# Mutational analysis of a nanobody designed against a DUF503 protein

The target was a DUF503 domain-containing protein from Aquificaceae. The site lay mainly on its beta strands and extended into neighbouring loops.

Target sequence: MVVGVLMVELFMPENSSLKEKRYYMRSIKDRLRNQFNVSVAEIDHQDKWQRSSIAVVCAGSEYSYVQETLGKVRNFLDRNFPELIMSFKDKYLTPDM

Starting nanobody: QVQLVESGGGLAKPGGSLRLSCVATGTLKDVIVKGWYRQAPGKDRELVAEIFDDGKIIYADSVKGRFTISRDDAKNAVYLQMSDLKSEDTAVYYCNIVDFSVSPLSISRYDYWGQGTRVTVSS

The predicted pose of the binder on its target:
Amino acid sequence: MVVGVLMVELFMPENSSLKEKRYYMRSIKDRLRNQFNVSVAEIDHQDKWQRSSIAVVCAGSEYSYVQETLGKVRNFLDRNFPELIMSFKDKYLTPDM
Amino acid sequence: QVQLVESGGGLAKPGGSLRLSCVATGTLKDVIVKGWYRQAPGKDRELVAEIFDDGKIIYADSVKGRFTISRDDAKNAVYLQMSDLKSEDTAVYYCNIVDFSVSPLSISRYDYWGQGTRVTVSS
Repeated sequence: MVVGVLMVELFMPENSSLKEKRYYMRSIKDRLRNQFNVSVAEIDHQDKWQRSSIAVVCAGSEYSYVQETLGKVRNFLDRNFPELIMSFKDKYLTPDM
Repeated sequence: QVQLVESGGGLAKPGGSLRLSCVATGTLKDVIVKGWYRQAPGKDRELVAEIFDDGKIIYADSVKGRFTISRDDAKNAVYLQMSDLKSEDTAVYYCNIVDFSVSPLSISRYDYWGQGTRVTVSS
């Protein structure tokens, strides 16, 4: 089993509000869960209200499937939220089972 | 324990230059962003510049074209070259590094902050 984690740092547009931040975060999470075989979680609320972090987690039997899925997630986010600056970093784990 | 050590602050004249440095001690795991924030007396801390692991850079509008962020990942360092300094740049400047810890049991985001280095720009 392979577990992939796509860590996403998001920067909200300058002059954005907390209401707009909540809208973007809900939209991102809902659309990812609807379109991909992934789990999505927000990571820590920080004093940086313009900044948000999410983890997108994919599990599968093969590395290639997990890697492809997270690649599709990355492309989807870049295409569908162009007003947000997003930075991505992935990590892969092979849990002992 | 990770600690951030800033240096390079001080007194400058308008139009002058300073270079801030920040070096992390200890072990960082999966750094995703390094950056600089500042806080003037009586004001909230604000973003100045950030550089992400994938090379993306953000500048505050007030510093675009005057400040340049850079990094040295081998030294766990981040730098801020400040040029064309103005009196409104007077503040305490804080280094920030965001590190992730990924394990089978948890994903944790750690924000590390330096103690700050003072920059004063006076005519």

All structures and binding outcomes were computed, and none was tested experimentally. Residues are numbered sequentially along each chain, without an antibody numbering scheme.

The strands presented hydrophobic side chains (Val5, Met7, Phe11, Ile43, Leu93) among charged ones (Glu9, Arg51, Lys89, Lys91), while the loops contributed Asp47 and Lys48. Each variant was made from and compared with the current lead, initially the starting nanobody. All mutations were in the nanobody.

## 1. Asn96Gly

Asn96Gly was expected to reduce affinity sharply. In CDR3, Asn96 had hydrogen-bonded to target Lys48, whereas the variant could not be placed reliably on the target. Glycine removes the side chain and frees the backbone, which may have loosened the base of the loop.

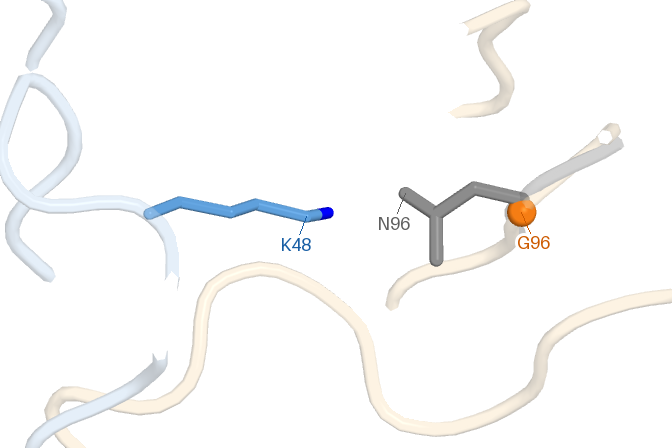
Asn96Gly overlaid on the lead's pose near target Lys48, with the old side chain gray, the new residue orange and target residues blue. These views use one predicted model apiece and draw its polar contacts as dashes; only those that persist from model to model count as bonds in the text.

## 2. Lys56Arg + Ile58Val + Ser103Ile

Predicted affinity fell with Lys56Arg + Ile58Val + Ser103Ile. In CDR2, Lys56 had packed against target Met86 and hydrogen-bonded to its backbone, and Ile58 had rested on target Phe11 and Ile85. Ser103 in CDR3 had only grazed target Leu93. The variant's binding mode was uncertain, and no single mutation could be blamed.

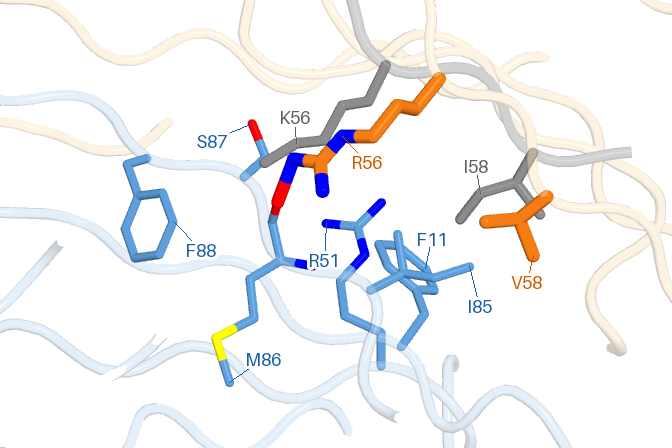
Lys56Arg and Ile58Val with target Phe11, Arg51, Ile85 and Met86.

## 3. Phe52Trp + Val98Phe + Ile107Leu

Phe52Trp + Val98Phe + Ile107Leu was predicted to be severely damaging. Phe52 in CDR2 had lain against target Glu9 and Ser87. In CDR3, Val98 had sat at the fringe of target Glu9 and Lys48, and Ile107 had contacted target Val5. Two larger side chains may have crowded the interface, but no dependable pose emerged to confirm this.

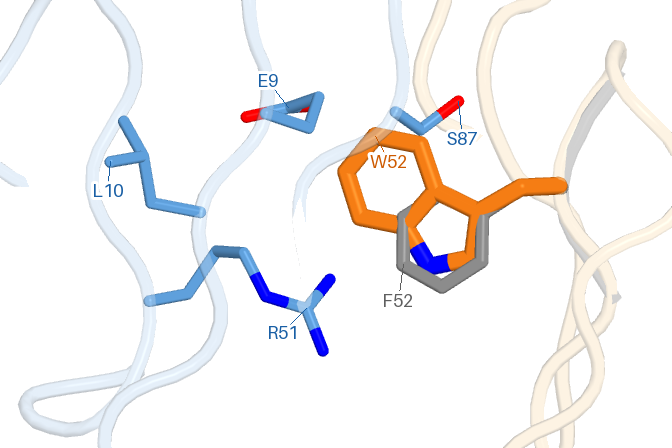
Phe52Trp overlaid on the lead's pose beside target Glu9, Arg51 and Ser87.

## 4. Asp111Asn

Asp111Asn left predicted binding essentially unchanged and was not retained. This CDR3 position exchanged a salt bridge with target Lys48 for a hydrogen bond to target Asp47. Nanobody Tyr37 and Asn96 also lost their Lys48 contacts, although Tyr37 gained a hydrogen bond to target Arg51. The salt bridge therefore appeared replaceable by neutral polar contacts.

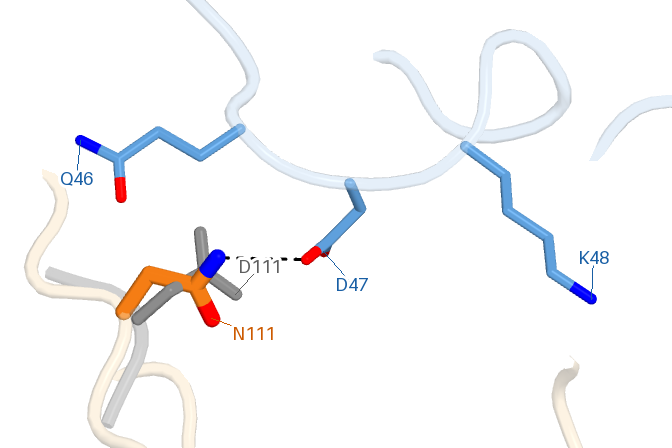
Asp111Asn with target Gln46, Asp47 and Lys48.

## 5. Asn96His

Asn96His was predicted to be tolerated, without displacing the lead. Histidine lost the hydrogen bond to target Lys48 and only brushed that residue and target Arg51. The nanobody's Asp111 salt bridge also disappeared, while its Ile107 gained contact with target Ala55. Set beside the glycine variant, this suggested that having a side chain at position 96 mattered more than the hydrogen bond.

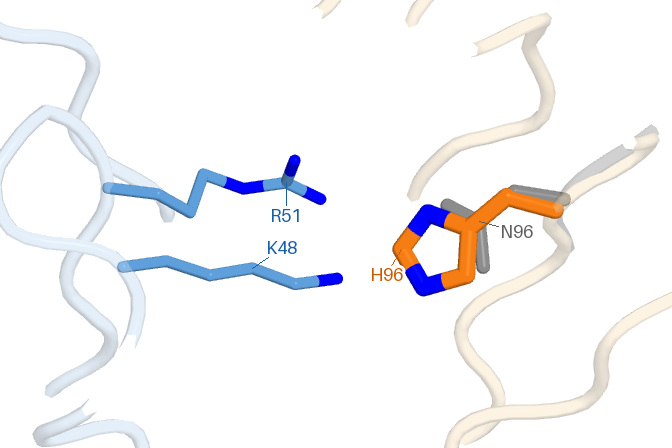
Asn96His with target Lys48 and Arg51.

## 6. Val31Ile + Ile32Leu + Phe100Trp

Predicted affinity rose with Val31Ile + Ile32Leu + Phe100Trp, which became the current lead. In CDR3, Phe100 had packed only against target Met7, whereas tryptophan also reached Val5, Lys89, Asp90 and Lys91. In CDR1, position 31 kept its backbone hydrogen bond to target Lys89, and Leu32 retained target Met7 and Lys89 but lost Glu9. Nanobody Asp30 added a salt bridge to Lys89.

The broad indole ring plausibly suited this patch of hydrophobic residues and lysine stems, although its contribution was not isolated.

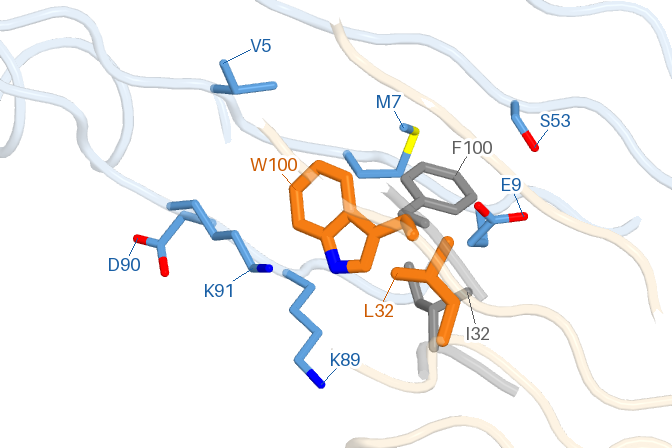
Phe100Trp and Ile32Leu with target Val5, Met7, Glu9, Lys89 and Lys91.

## 7. Arg109His

Arg109His was expected to enhance affinity and was carried forward. In CDR3, arginine had formed a salt bridge with target Glu9 and contacted target Ile43, His45 and Ser53, but its charge lay close to target Arg51. Histidine hydrogen-bonded to target Glu9 and Ser53, kept Ile43, gave up His45 and added packing against Met7. A compact, largely neutral ring probably preserved polar pairing while relieving repulsion. CDR2 contacts also shifted around target Ile85 and Met86.

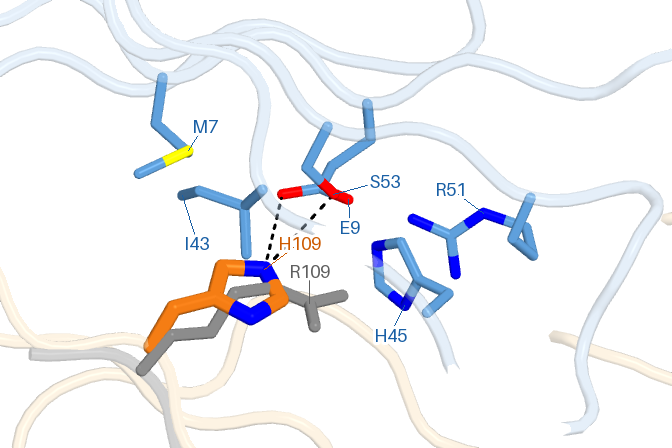
Arg109His with target Met7, Glu9, Ile43, His45, Arg51 and Ser53.

## 8. Phe52Trp

By the model, Phe52Trp alone made the nanobody far less likely to bind. Tryptophan touched the same target residues as phenylalanine (Glu9, Arg51, Met86 and Ser87), so its immediate contacts did not explain the result. In CDR1, however, Asp30 lost packing against target Lys89 and Lys91, and Leu32 lost target Met7. The larger ring may have displaced that loop, and it could also have contributed to the decline in variant 3.

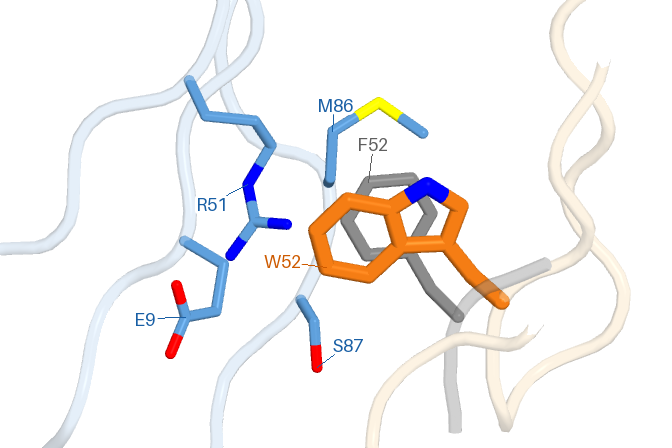
Phe52Trp with target Glu9, Arg51, Met86 and Ser87.

## 9. Ser103Met

Predicted binding was reduced by Ser103Met. Both side chains made only marginal contact with target Leu93, leaving the loss unexplained. As in variant 2, a larger hydrophobic residue here brought no evident benefit.

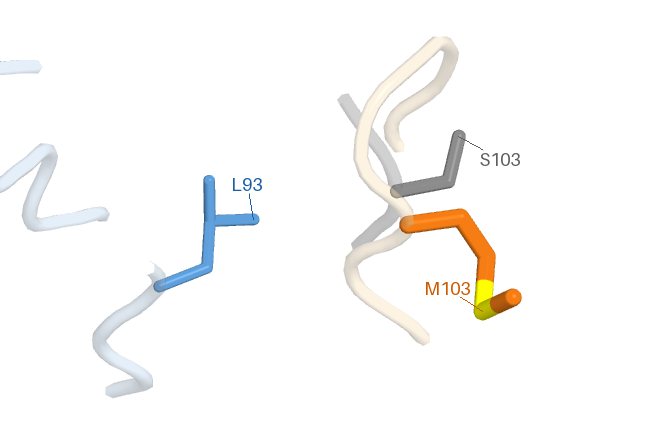
Ser103Met beside target Leu93.

## 10. Ile58Lys + Trp100Phe + Asp111Tyr

With Ile58Lys + Trp100Phe + Asp111Tyr, predicted affinity fell steeply. The mutations placed a charge where Ile58 had packed against target Phe11 and Met86, shrank the ring spanning target Val5, Met7 and Lys89 to Lys91, and removed the acidic partner of target Lys48. The model found no convincing pose, and the three effects could not be separated.

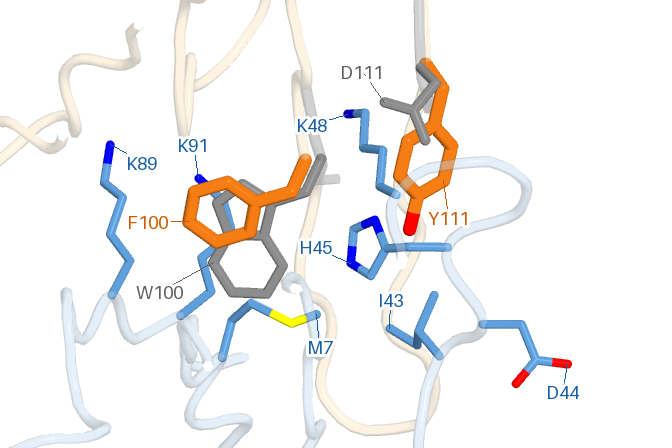
Asp111Tyr and Trp100Phe overlaid on the lead's pose near target Met7, Lys48, Lys89 and Lys91.

## 11. Ile31Trp + Asp53Phe + Ile107Val

Ile31Trp + Asp53Phe + Ile107Val had little net effect on predicted binding, and the lead stood. Trp31 made a backbone hydrogen bond to target Lys89, which Ile31 had scarcely touched in the lead's model. In CDR2, Phe53 replaced a salt bridge to Lys89 with packing against target Phe88 and Lys89. Val107, like isoleucine, contacted target Val5. These positions appeared permissive, although gains and losses could have cancelled.

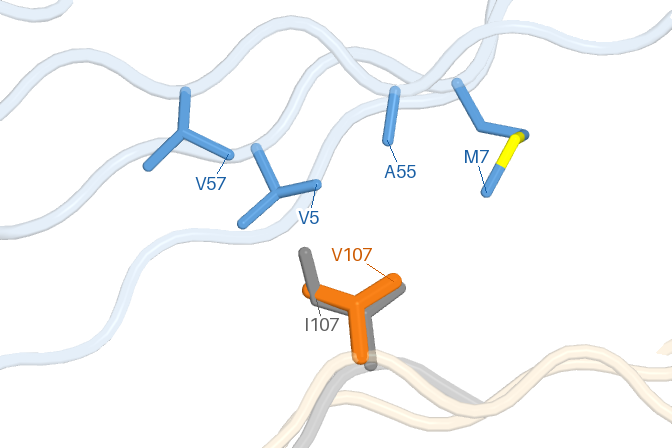
Ile107Val with target Val5, Met7, Ala55 and Val57.

## 12. Asp111Arg

Asp111Arg was predicted to be highly damaging. Arginine traded the salt bridge with target Lys48 for one with target Asp44, but approached the positive charge of target Arg51. Nanobody Tyr37 and Asn96 lost hold of Lys48. Because asparagine had shed those Lys48 contacts without a predicted penalty, the added positive charge or bulk was the likelier cause.

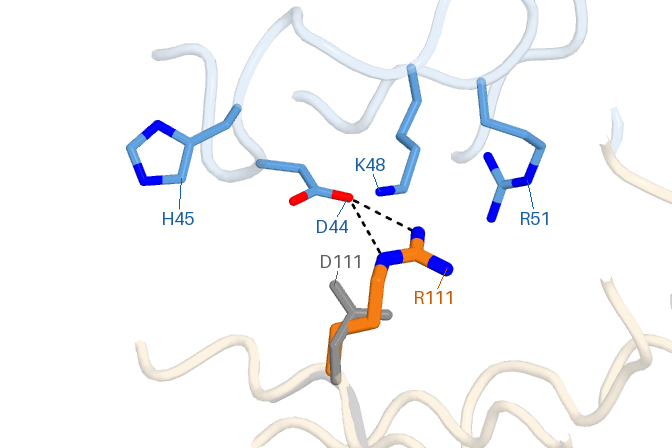
Asp111Arg with target Asp44, His45, Lys48 and Arg51.

## 13. Asp53Ser

Predicted binding was improved by Asp53Ser, and this variant became the current lead. Aspartate had packed against target Lys89 and formed a salt bridge with it, whereas serine lay only lightly against target Ser87, Phe88 and Lys89. Neighbouring nanobody Asp54 gained a hydrogen bond to the backbone of Phe88, while nanobody Phe52 lost contact with Ser87. The smaller, uncharged residue may have let CDR2 settle against the target strand.

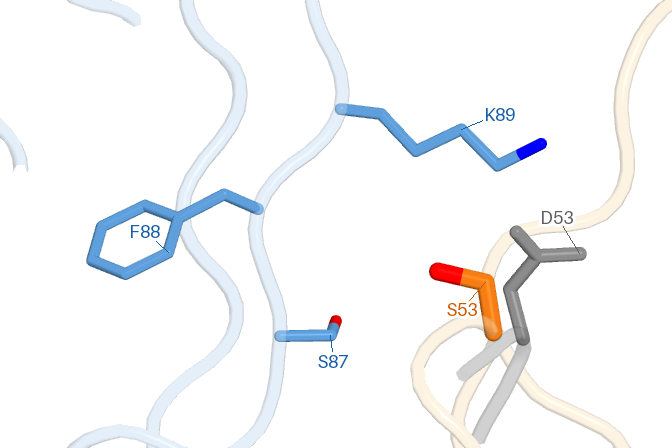
Asp53Ser with target Ser87, Phe88 and Lys89.

## 14. Ile107Glu

Ile107Glu was expected to reduce affinity. Glutamate lost the packing against target Val5 and barely reached target Met7. Nanobody Leu32 and Val102 also lost contact with Met7 and Val5, respectively. A carboxylate was probably a poor match for this hydrophobic patch, which had accommodated valine in variant 11.

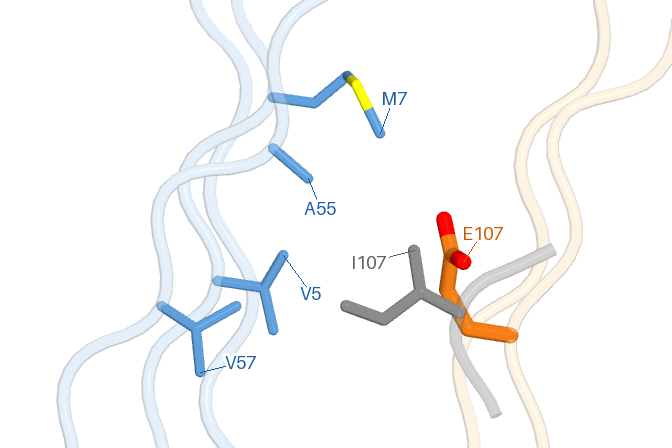
Ile107Glu with target Val5, Met7, Ala55 and Val57.

## 15. Leu32Val + Asp54Glu + Asp111Asn

The combination Leu32Val + Asp54Glu + Asp111Asn was less likely to bind, by the model. The shorter Val32 kept target Glu9 and Lys89 but lost Met7. Glu54 preserved the contacts with target Ser87 and Phe88 and added a salt bridge to target Arg74. Asn111 replaced the salt bridge to target Lys48 with a hydrogen bond, and nanobody His109 lost its bond to target Ser53. Since Asp111Asn alone had been tolerated in an earlier lead, the other mutations were the stronger suspects.

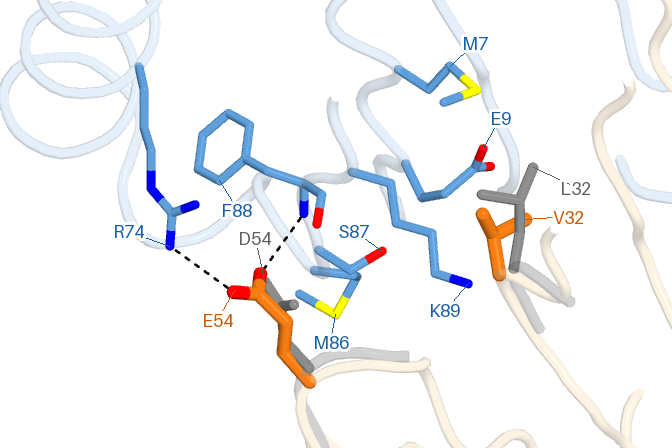
Leu32Val and Asp54Glu with target Met7, Glu9, Arg74, Ser87, Phe88 and Lys89.

## 16. Phe52Leu + Val102Gln + His109Thr

Predicted affinity dropped markedly with Phe52Leu + Val102Gln + His109Thr. Leu52 contacted target Ser87 in place of Glu9, Arg51 and Met86. In CDR3, Gln102 kept target Lys91 and Leu93 but lost Val5. Thr109 retained only target Met7, giving up Ile43 and the hydrogen bond to target Ser53. Reduced packing at all three positions offered a plausible joint explanation.

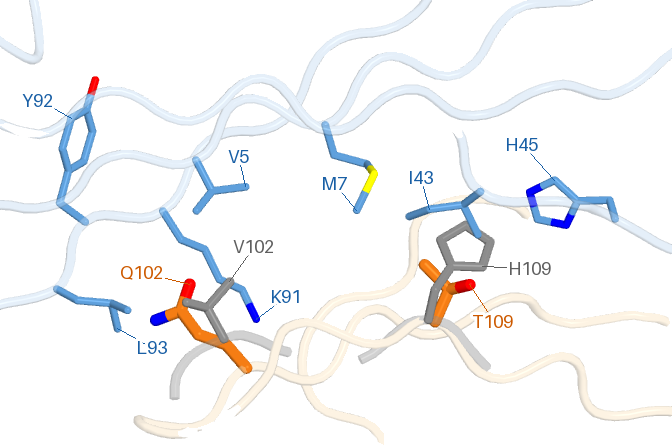
His109Thr and Val102Gln with target Val5, Met7, Ile43, Lys91 and Leu93.

## Final design and interface requirements

Variant 13 was the best design overall, carrying Val31Ile + Ile32Leu + Asp53Ser + Phe100Trp + Arg109His. Its predicted binding was greatly improved over the start, and its interface was modelled with confidence.

Final nanobody: QVQLVESGGGLAKPGGSLRLSCVATGTLKDILVKGWYRQAPGKDRELVAEIFSDGKIIYADSVKGRFTISRDDAKNAVYLQMSDLKSEDTAVYYCNIVDWSVSPLSISHYDYWGQGTRVTVSS

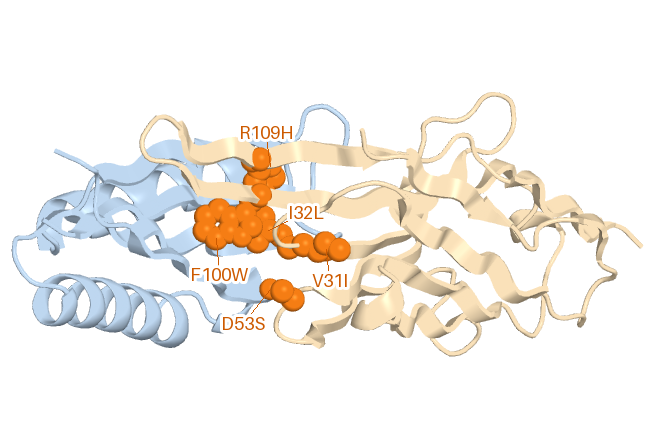
The final complex, with the target pale blue, the nanobody pale orange and side chains differing from the start shown as orange spheres.

The predictions favored hydrophobic coverage of target Val5, Met7, Leu93 and the stems of Lys89 and Lys91, supplied jointly by nanobody Leu32, Trp100, Val102 and Ile107. They preferred histidine to arginine at nanobody position 109, between target Glu9, Ile43 and Ser53. In CDR2 they favored phenylalanine at 52 and a small neutral residue at 53, with Asp54 and Lys56 bonded to the target backbone and Ile58 retained against target Phe11 and Met86.

Near target Lys48, the model accepted aspartate or asparagine at nanobody position 111 and asparagine or histidine at 96. It disfavored positive charge near target Arg51 and, in the nanobody, glycine at 96, tryptophan at 52, methionine at 103 and glutamate at 107. Overall, the predictions favored close packing and well-placed hydrogen bonds over preserving every salt bridge.